Designing a small binder for an EVE domain protein

Arginine is the signature residue of this site, recurring across its loops, a strand and a helix, and offering both a positive charge and a long flank to lean on. The target is an EVE domain-containing protein from Actinomycetota. All the structures here are computed, and every verdict on binding comes from a prediction about the interface, not from a measurement.

The target sequence: MLPPPRSHWLKALGHARGPLPEAWLDEGRLSALRRTGFPRRPRMEPGDRLVYYASVWRRVFAIVEVTEPPTDAHPSSSDPRRWPWSVAVEPLLVVPRLDAAPPVEAIGVPARSMSQQSHIRLTPEHYARAVDVLASIAR

The starting binder: MIYRITFDLSVYISKGPYDYENVEDQEFEVEEESDSYEEAWNGAFKKYDEVIKGVKEKYKDLPDRYIDYIGSSEIEELN

Predicted starting complex, target first:
């Protein structure tokens, strides 16, 4: 019996009407290190990894691991009707300021891929590149 | 290489904070023969843009600011 393969995702946070602040790790954004929201039930499972992408900034800035299955019992507190689904997460890597975070193209993914997307699946190669780039910046 | 990109798309009518109605869900695939992941992804988004144009035409009587498009996608290499 083979264990299920881990999937890796690029997950958008913020949007044009509410971009993340430059110092996103400040008080009001720590909730993204515990739980992140989705407009529809995501296909991700516990053990999957998310690379956080800051919309507007077009930068990648964190890696988290999904720790519980998707649920609609804990909608996003900021916009629960728009983001009724969520997953619990734990942080693995964090770049606390977006001005220090690499552009998404540094991991081999064009920013256009995230246009109007809440999340996309990454290849193992793109995820590995995301780890390498973010680890070199996050001490 | 042959890539398959599967798109999920949700369309919402959004008249203000906490006033959303999901009015349409679509799922569709695009297969792209391409030299790279980036080219395959860019090519697949041409189909996505066509789908968005169709939705915009369907809801043309509403101001654009009332319509939200939120999607997700997966890519796989078929070889």
């Amino acid at each position: 019996m083979l264990p299920p393969p881990r999937s890796h995702w690029l997950k958008a946070l913020g949007h044009a009407r509410g971009p993340l602040p430059e110092a996103w790790l400040d008080e009001g954004r720590l909730s993204a290190l515990r739980r992140t929201g989705f407009p529809r039930r995501p296909r991700m499972e516990p053990g999957d990894r998310l690379v956080y992408y800051a919309s507007v900034w077009r930068r990648v800035f964190a890696i988290v691991e999904v720790t519980e299955p998707p649920t609609d019992a804990h909608p996003s507190s900021s916009d629960p009707r728009r983001w009724p689904w969520s997953v619990a997460v734990e942080p693995l890597l964090v770049v606390p300021r977006l001005d220090a975070a690499p552009p998404v193209e540094a991991i081999g993914v064009p920013a256009r891929s995230m246009s109007q997307q809440s999340h996309i699946r990454l290849t193992p190669e793109h995820y590995a590149r995301a780890v390498d780039v973010l680890a070199s910046i996050a001490r | 290489m042959i890539y398959r990109i599967t798109f999920d798309l949700s369309v919402y009518i959004s008249k203000g904070p906490y006033d959303y109605e999901n009015v349409e869900d679509q799922e569709f695939e695009v297969e792209e023969e391409s030299d790279s992941y980036e080219e395959a992804w860019n090519g697949a988004f041409k189909k996505y843009d066509e789908v968005i144009k169709g939705v915009k035409e369907k809801y043309k009587d509403l101001p654009d600011r009332y319509i939200d498009y939120i999607g997700s996608s997966e890519i796989e290499e078929l070889n």

The binder has 79 residues, with three strands and a helix, and at the outset the model cannot place it reliably on the target. Each candidate mutates the current lead and is compared with it.

1. What's the likely effect of Asp8Asn + Ser10Gly + Tyr48Phe + Asp49Ser? Likely a loss in binding. Two acids and a serine go from the first strand and the helix, along with a tyrosine hydroxyl. Shedding negative charge may be unhelpful near so much arginine, but neither version has a dependable pose, so that is conjecture.

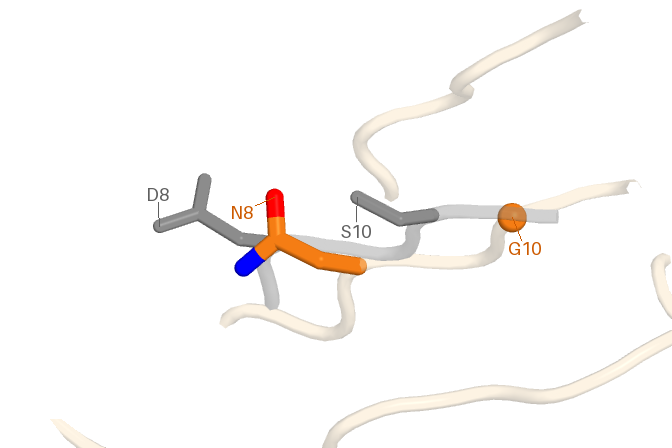
Asp8Asn + Ser10Gly, with the old binder laid onto the new pose and no target residue near enough to draw; close-ups show old side chains in gray, new ones in orange and target residues in blue. In every panel, a dashed line is a polar contact in that particular model; the text goes by what most predictions agree on, which may be fewer bonds.

2. Phe45Gln: keep or toss, binding-wise? Toss; predicted binding worsens. An aromatic ring on the helix becomes a polar amide. The position may prefer something greasy, though there are no trustworthy contacts to check.

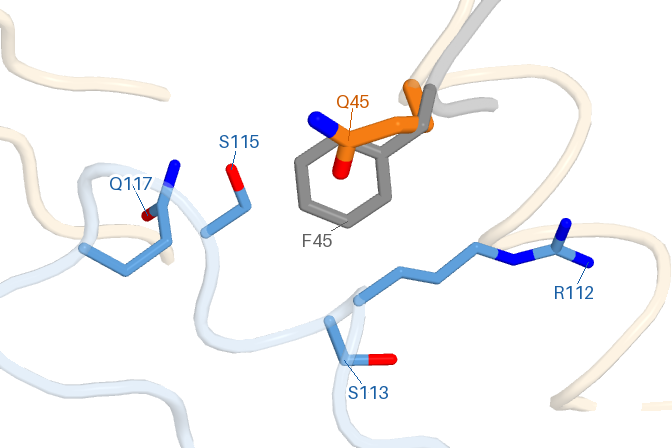
Phe45Gln with the target's Arg112, Ser113, Ser115 and Gln117.

3. Does Tyr37Phe raise binding? It doesn't; predicted binding is about flat. This helix residue keeps its ring and loses only its hydroxyl. With the placement still uncertain, we learn little about what that hydroxyl could do, and the tyrosine stays.

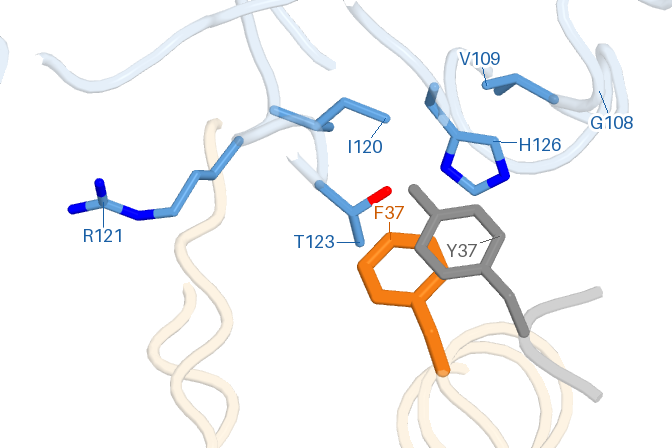
Tyr37Phe with the target's Ile120, Arg121, Thr123 and His126.

4. What should we expect from Gly71Phe? Likely weaker binding. The third strand acquires a large ring where it had no side chain. Crowding is conceivable, but neither binder docks convincingly enough to show it.

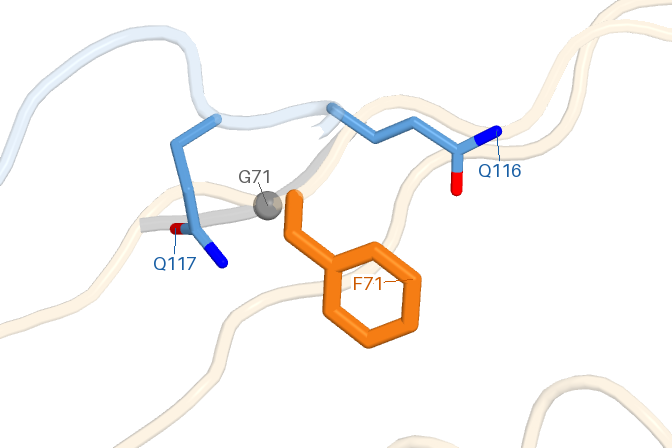
Gly71Phe with the target's Gln116 and Gln117.

5. Would you keep Leu9Arg + Tyr18Lys + Asp25Phe + Ser73Lys? Toss it; computed binding falls. Across the strands and a loop, three positive charges arrive and an acid leaves. Repulsion from the target's arginines is plausible, although the pose remains unresolved.

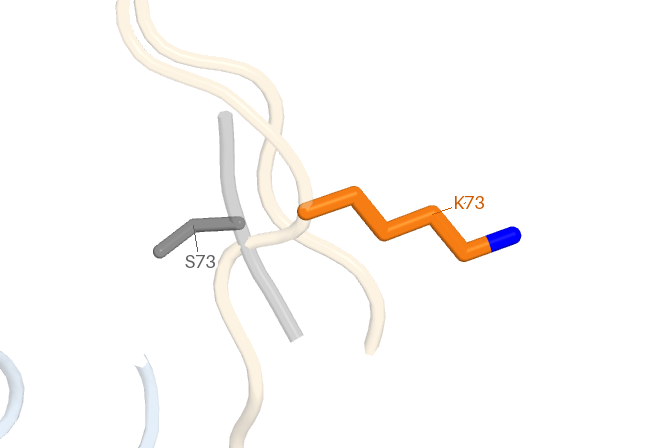
Ser73Lys, with the old binder laid onto the new pose and no target residue near enough to draw.

6. Does Glu74Lys improve binding? No, it is predicted to lower it. This lone charge reversal on the third strand is a cleaner test of the same idea. It suggests that an acid suits the position better, though no reliable contact yet identifies a partner.

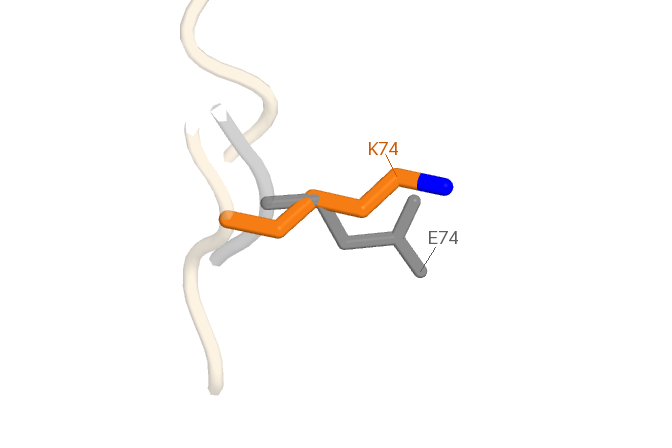
Glu74Lys, with the old binder laid onto the new pose and no target residue near enough to draw.

7. What's the likely effect of Phe45Met + Tyr48Val + Ser73Asp + Glu74Leu? Likely a drop in binding. The helix gives up two rings, and an acid moves one place along the third strand. There is still no settled pose to explain the result, and the starting binder remains the current lead.

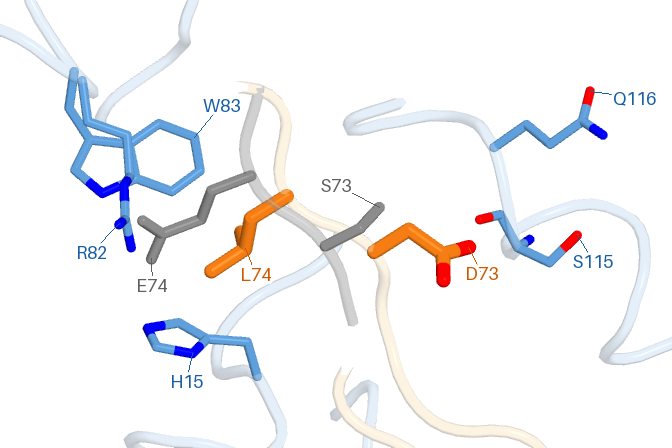
Ser73Asp + Glu74Leu with the target's His15, Arg82, Trp83, Ser115 and Gln116.

8. Tyr12Phe + Trp41Met + Phe45Leu + Tyr48Arg: keep or toss? Keep; predicted binding improves, and a credible pose appears. On the first strand, Phe12 rests against the target's Pro39 and Arg82. Along the helix, Met41 grazes the target's Ser113, Leu45 leans on its Arg112, and Arg48 hydrogen-bonds to the backbone of its Ser115. Replacing bulky aromatics with more pliable side chains may let the helix settle, but we cannot credit any one mutation. All four enter the current lead.

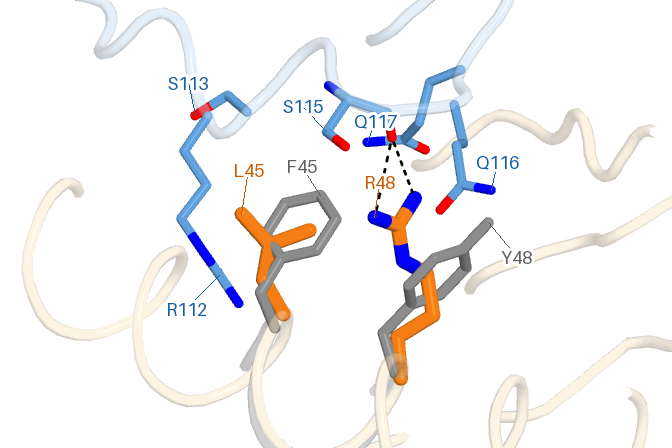
Phe45Leu + Tyr48Arg with the target's Arg112, Ser113, Ser115, Gln116 and Gln117.

9. Does Glu38Tyr + Ile70His + Gly71Tyr raise binding? It doesn't; the prediction falls sharply, and the pose becomes unreliable again. In the current lead, Glu38 on the helix touches the target's Pro110, while Ile70 nestles among its Pro39, Trp83, Gln117 and Ser118. The binder's Gly71 pairs backbone to backbone with the target's Gln116 and Ser118. New rings at such close quarters could disturb this pairing, though the blame cannot be divided.

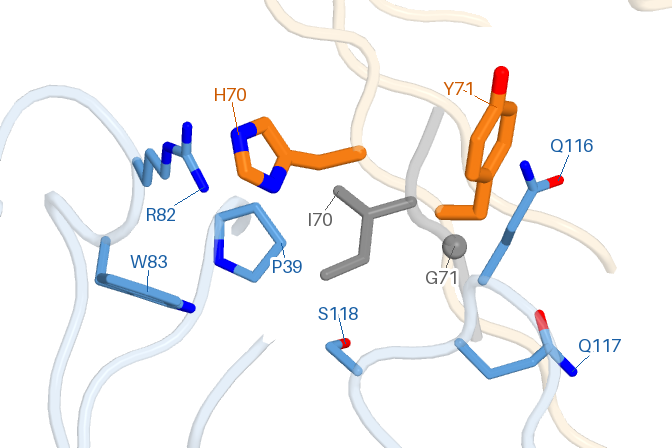
Ile70His + Gly71Tyr with the target's Pro39, Arg82, Trp83, Gln116, Gln117 and Ser118.

10. What's the likely effect of Gly71Ser? Likely a large gain in binding. Serine preserves glycine's backbone bonds to the target's Gln116 and Ser118 and adds a hydrogen bond to its Gln117. A small hydroxyl seems to fit here, and serine is also generally more at home in a strand than glycine. Elsewhere, the binder's Asp8 gains a salt bridge to the target's Arg43, and its Tyr18 and Tyr20 reach the target's Asp79 and Arg81, while its Leu45 and Asp49 let go of the target's Arg112. This single mutation earns the credit and is carried forward.

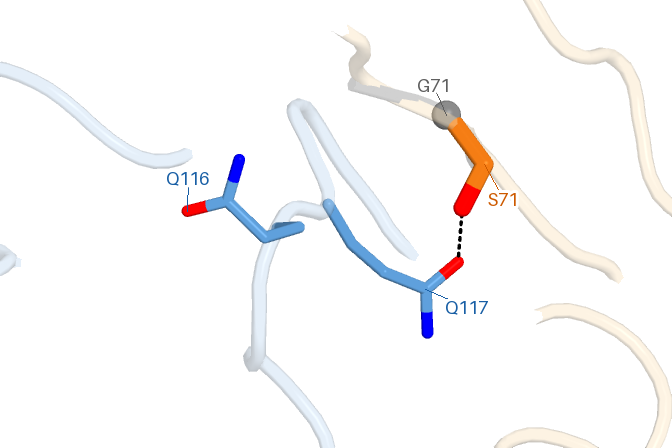
Gly71Ser with the target's Gln116 and Gln117.

11. Is Glu27Gln + Tyr69His + Ile70Ser worth keeping? Either way, predicted binding hardly moves. On the second strand, Gln27 only brushes the target's Arg43, where glutamate made a salt bridge. His69 still lies against the target's Gln116 but loses a backbone hydrogen bond to it. Ser70 exchanges isoleucine's broad packing for a bond to the backbone of the target's Ser118, and the binder's Leu9 gains a backbone bond to the target's Arg40. Gains may offset losses, and the current lead stands.

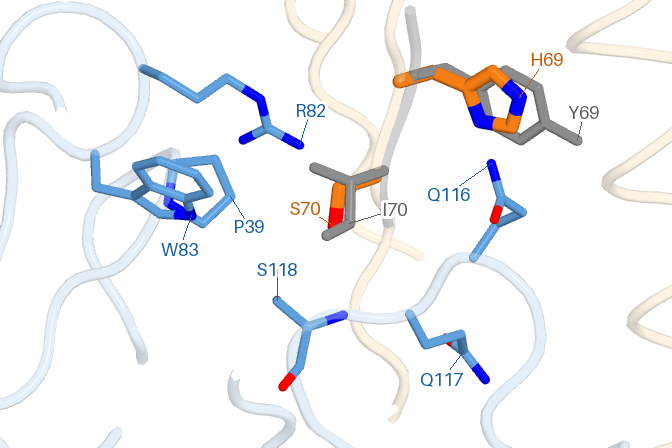
Ile70Ser + Tyr69His with the target's Pro39, Arg82, Trp83, Gln116, Gln117 and Ser118.

12. Does Tyr18Gly + Ser34Ala + Glu74Asp strengthen binding? It does, by prediction. Gly18, in a loop, gives up tyrosine's contacts along the target's Ser78 to Pro80, retaining only the backbone bond to Asp79. Position 34, on the second strand, has no steady partner before or after. The shorter Asp74 keeps the salt bridge to the target's Arg121 but no longer reaches its Arg43 or Trp9. Those losses hardly explain a gain; perhaps the binder seats better, since its Met41 and Ser73 now touch the target's Ile120. The trio joins the current lead.

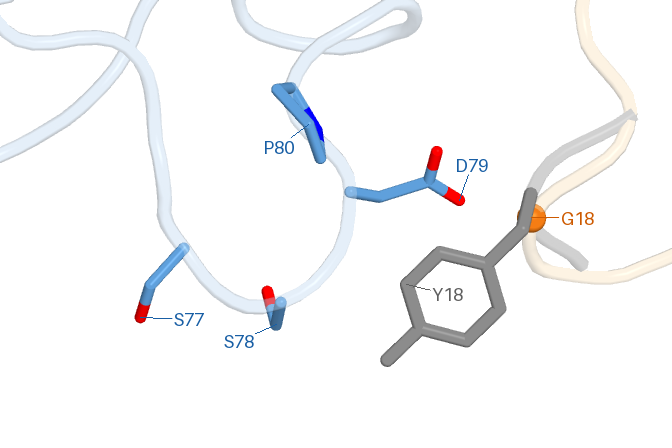
Tyr18Gly with the target's Ser77, Ser78, Asp79 and Pro80.

13. What would you predict for Asp8Trp + Leu9Asp + Asp68Glu + Tyr69Ala? Likely a steep loss in binding. Trp8 lies against the target's Arg40 and Arg43 and bonds to the backbone of its Arg41, but forfeits the salt bridge to Arg43. Asp9 adds a backbone bond to the target's Arg40, and Glu68 preserves the salt bridge to its Arg82. Ala69 scarcely reaches the target's Gln116, which tyrosine both packed against and bonded to, and the binder's Ser71 loses some of its hydrogen bonds. The new contacts apparently cannot make up for a loosened third strand and a missing charge pair.

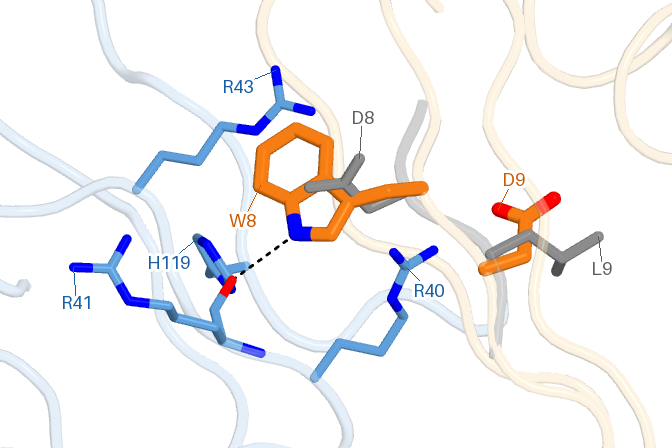
Asp8Trp + Leu9Asp with the target's Arg40, Arg41, Arg43 and His119.

14. Leu9Thr + Gln26Glu + Tyr66Asn: keep or toss? Toss; modelled binding is much worse. Thr9, like leucine, just skims the target's Arg40. Glu26 loses glutamine's backbone bond to that arginine, and Asn66, on the third strand, loses a faint touch on the target's Arg17. The binder's Asp8 switches its salt bridge from the target's Arg43 to Arg40, which the binder's Asp25 also engages. These modest shifts do not fully explain so large a fall, but extra acid is evidently no guarantee.

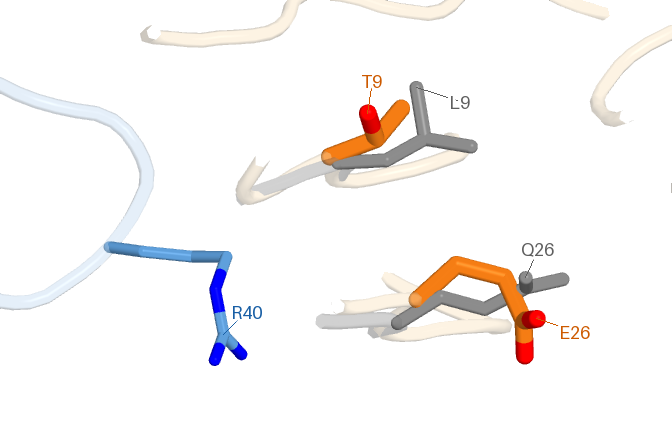
Leu9Thr + Gln26Glu with the target's Arg40.

15. Does Tyr20Phe + Ile70Tyr + Ser71Ala raise binding? It doesn't; it is predicted to lower it greatly. On the second strand, Phe20 stays against the target's Arg82 but trades its Asp79 for Arg81. Tyr70 meets the target's Trp83 and abandons isoleucine's place among Pro39, Gln117 and Ser118. Ala71 keeps the backbone pairing, yet has no hydroxyl to bond with the target's Gln116 and Gln117. The changes at 70 and 71 are natural suspects, though neither is isolated.

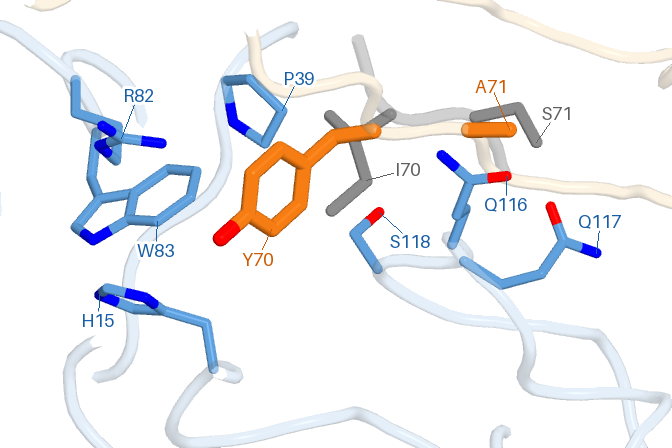
Ile70Tyr + Ser71Ala with the target's Pro39, Arg82, Trp83, Gln116, Gln117 and Ser118.

16. What's the likely effect of Tyr20Glu + Arg48Met + Ser71Phe? Likely a loss in binding. Glu20 forms a salt bridge with the target's Arg82, but brings a like charge near its Asp79, where tyrosine simply packed. Met48 cannot reproduce arginine's hydrogen bonds to the backbone of the target's Ser115 and Gln116. Phe71 retains the backbone pairing, so a ring can fit here, but it substitutes packing for serine's side-chain bonds. Each mutation has a plausible cost.

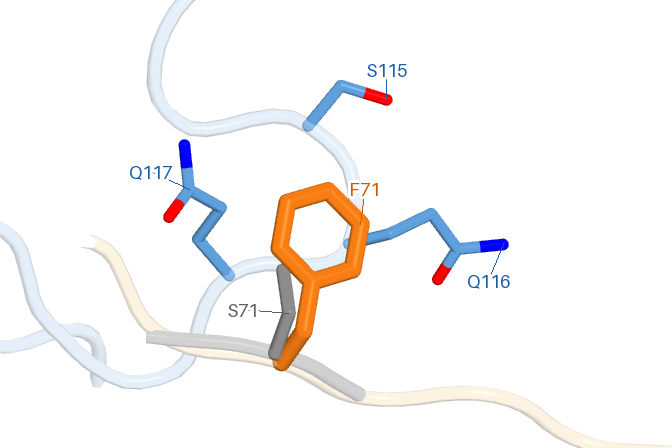
Ser71Phe with the target's Ser115, Gln116 and Gln117.

17. Do we keep Leu9Ala + Phe12Tyr + Glu38Asp + Ile70Phe? We toss it; expected binding declines. Position 9 remains marginal beside the target's Arg40. Tyr12 gains a bond to the backbone of the target's Arg82 but leaves its Pro39. Asp38 still touches the target's Pro110, yet seems too short for glutamate's hydrogen bond to its His126. Phe70 extends the packing to the target's Trp83 and Gln116, while the binder's Leu45 loses the target's Gln117. Touching more at one spot need not improve the whole fit.

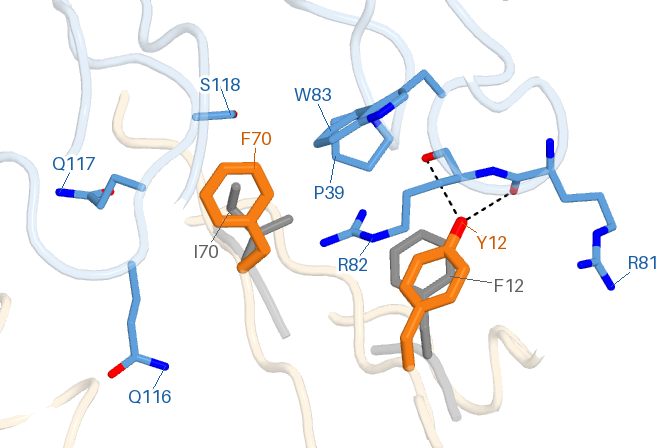
Ile70Phe + Phe12Tyr with the target's Pro39, Arg81, Arg82, Trp83, Gln117 and Ser118.

18. Does Leu45Met raise binding? It doesn't; predicted binding is essentially level. Methionine lies against the target's Ser113 and Gln117, as leucine does, and also reaches its Ser115. Meanwhile the binder's Met41 slips off the target's Ile120. Either medium-sized nonpolar side chain appears to serve, and leucine stays.

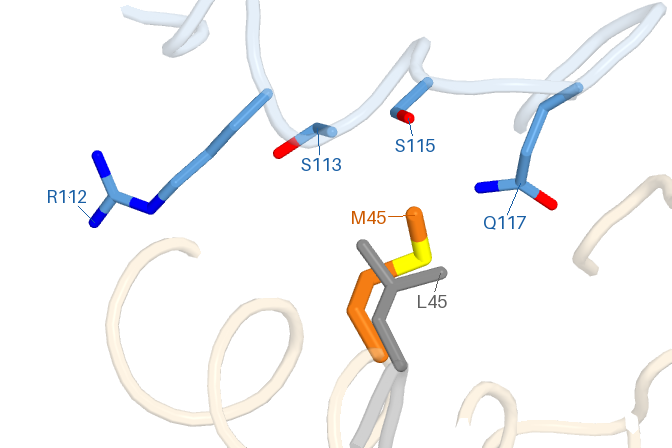
Leu45Met with the target's Arg112, Ser113, Ser115 and Gln117.

The best design overall is candidate 12, which carries Tyr12Phe + Tyr18Gly + Ser34Ala + Trp41Met + Phe45Leu + Tyr48Arg + Gly71Ser + Glu74Asp. It has a confidently modelled interface and is predicted to bind far better than the start.

Its sequence: MIYRITFDLSVFISKGPGDYENVEDQEFEVEEEADSYEEAMNGALKKRDEVIKGVKEKYKDLPDRYIDYISSSDIEELN

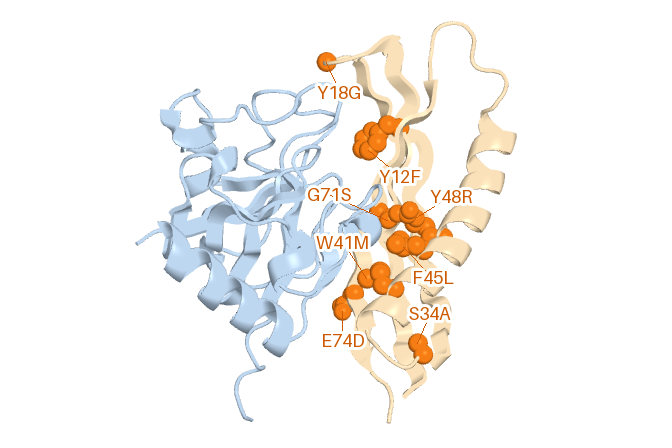
The whole final complex, with the target in pale blue, the binder in pale orange and the side chains that differ from the start as orange spheres.

So what does this target want? The predictions favor a binder strand that pairs with the target's backbone from Gln116 to Arg121, here through the binder's Ser71 and Ser73. The clearest preference is for a small hydroxyl side chain at 71. Beside it, the binder's Tyr69 and Ile70 supply packing, although histidine and serine are tolerated there in one combination.

On the binder's helix, the predictions favor medium nonpolar side chains at 41 and 45, against the target's Ser113, Gln117 and Ile120, and a long hydrogen-bond donor such as Arg48 for the backbone of its Ser115 and Gln116. The binder's Tyr37 and Glu38 meet the target's His126, and its Phe12 and Tyr20 lay their rings against the target's Arg82. Acids complete the modelled interface: the binder's Asp8 and Glu27 pair with the target's Arg43, Asp68 with Arg82, and Asp74 with Arg121.

The predictions argue against lysine at binder position 74, glutamine at 45 and aromatic rings at 71. More tentatively, since these come only in combinations, they discourage rings at 70, alanine at 69 and an acid next to the target's Asp79.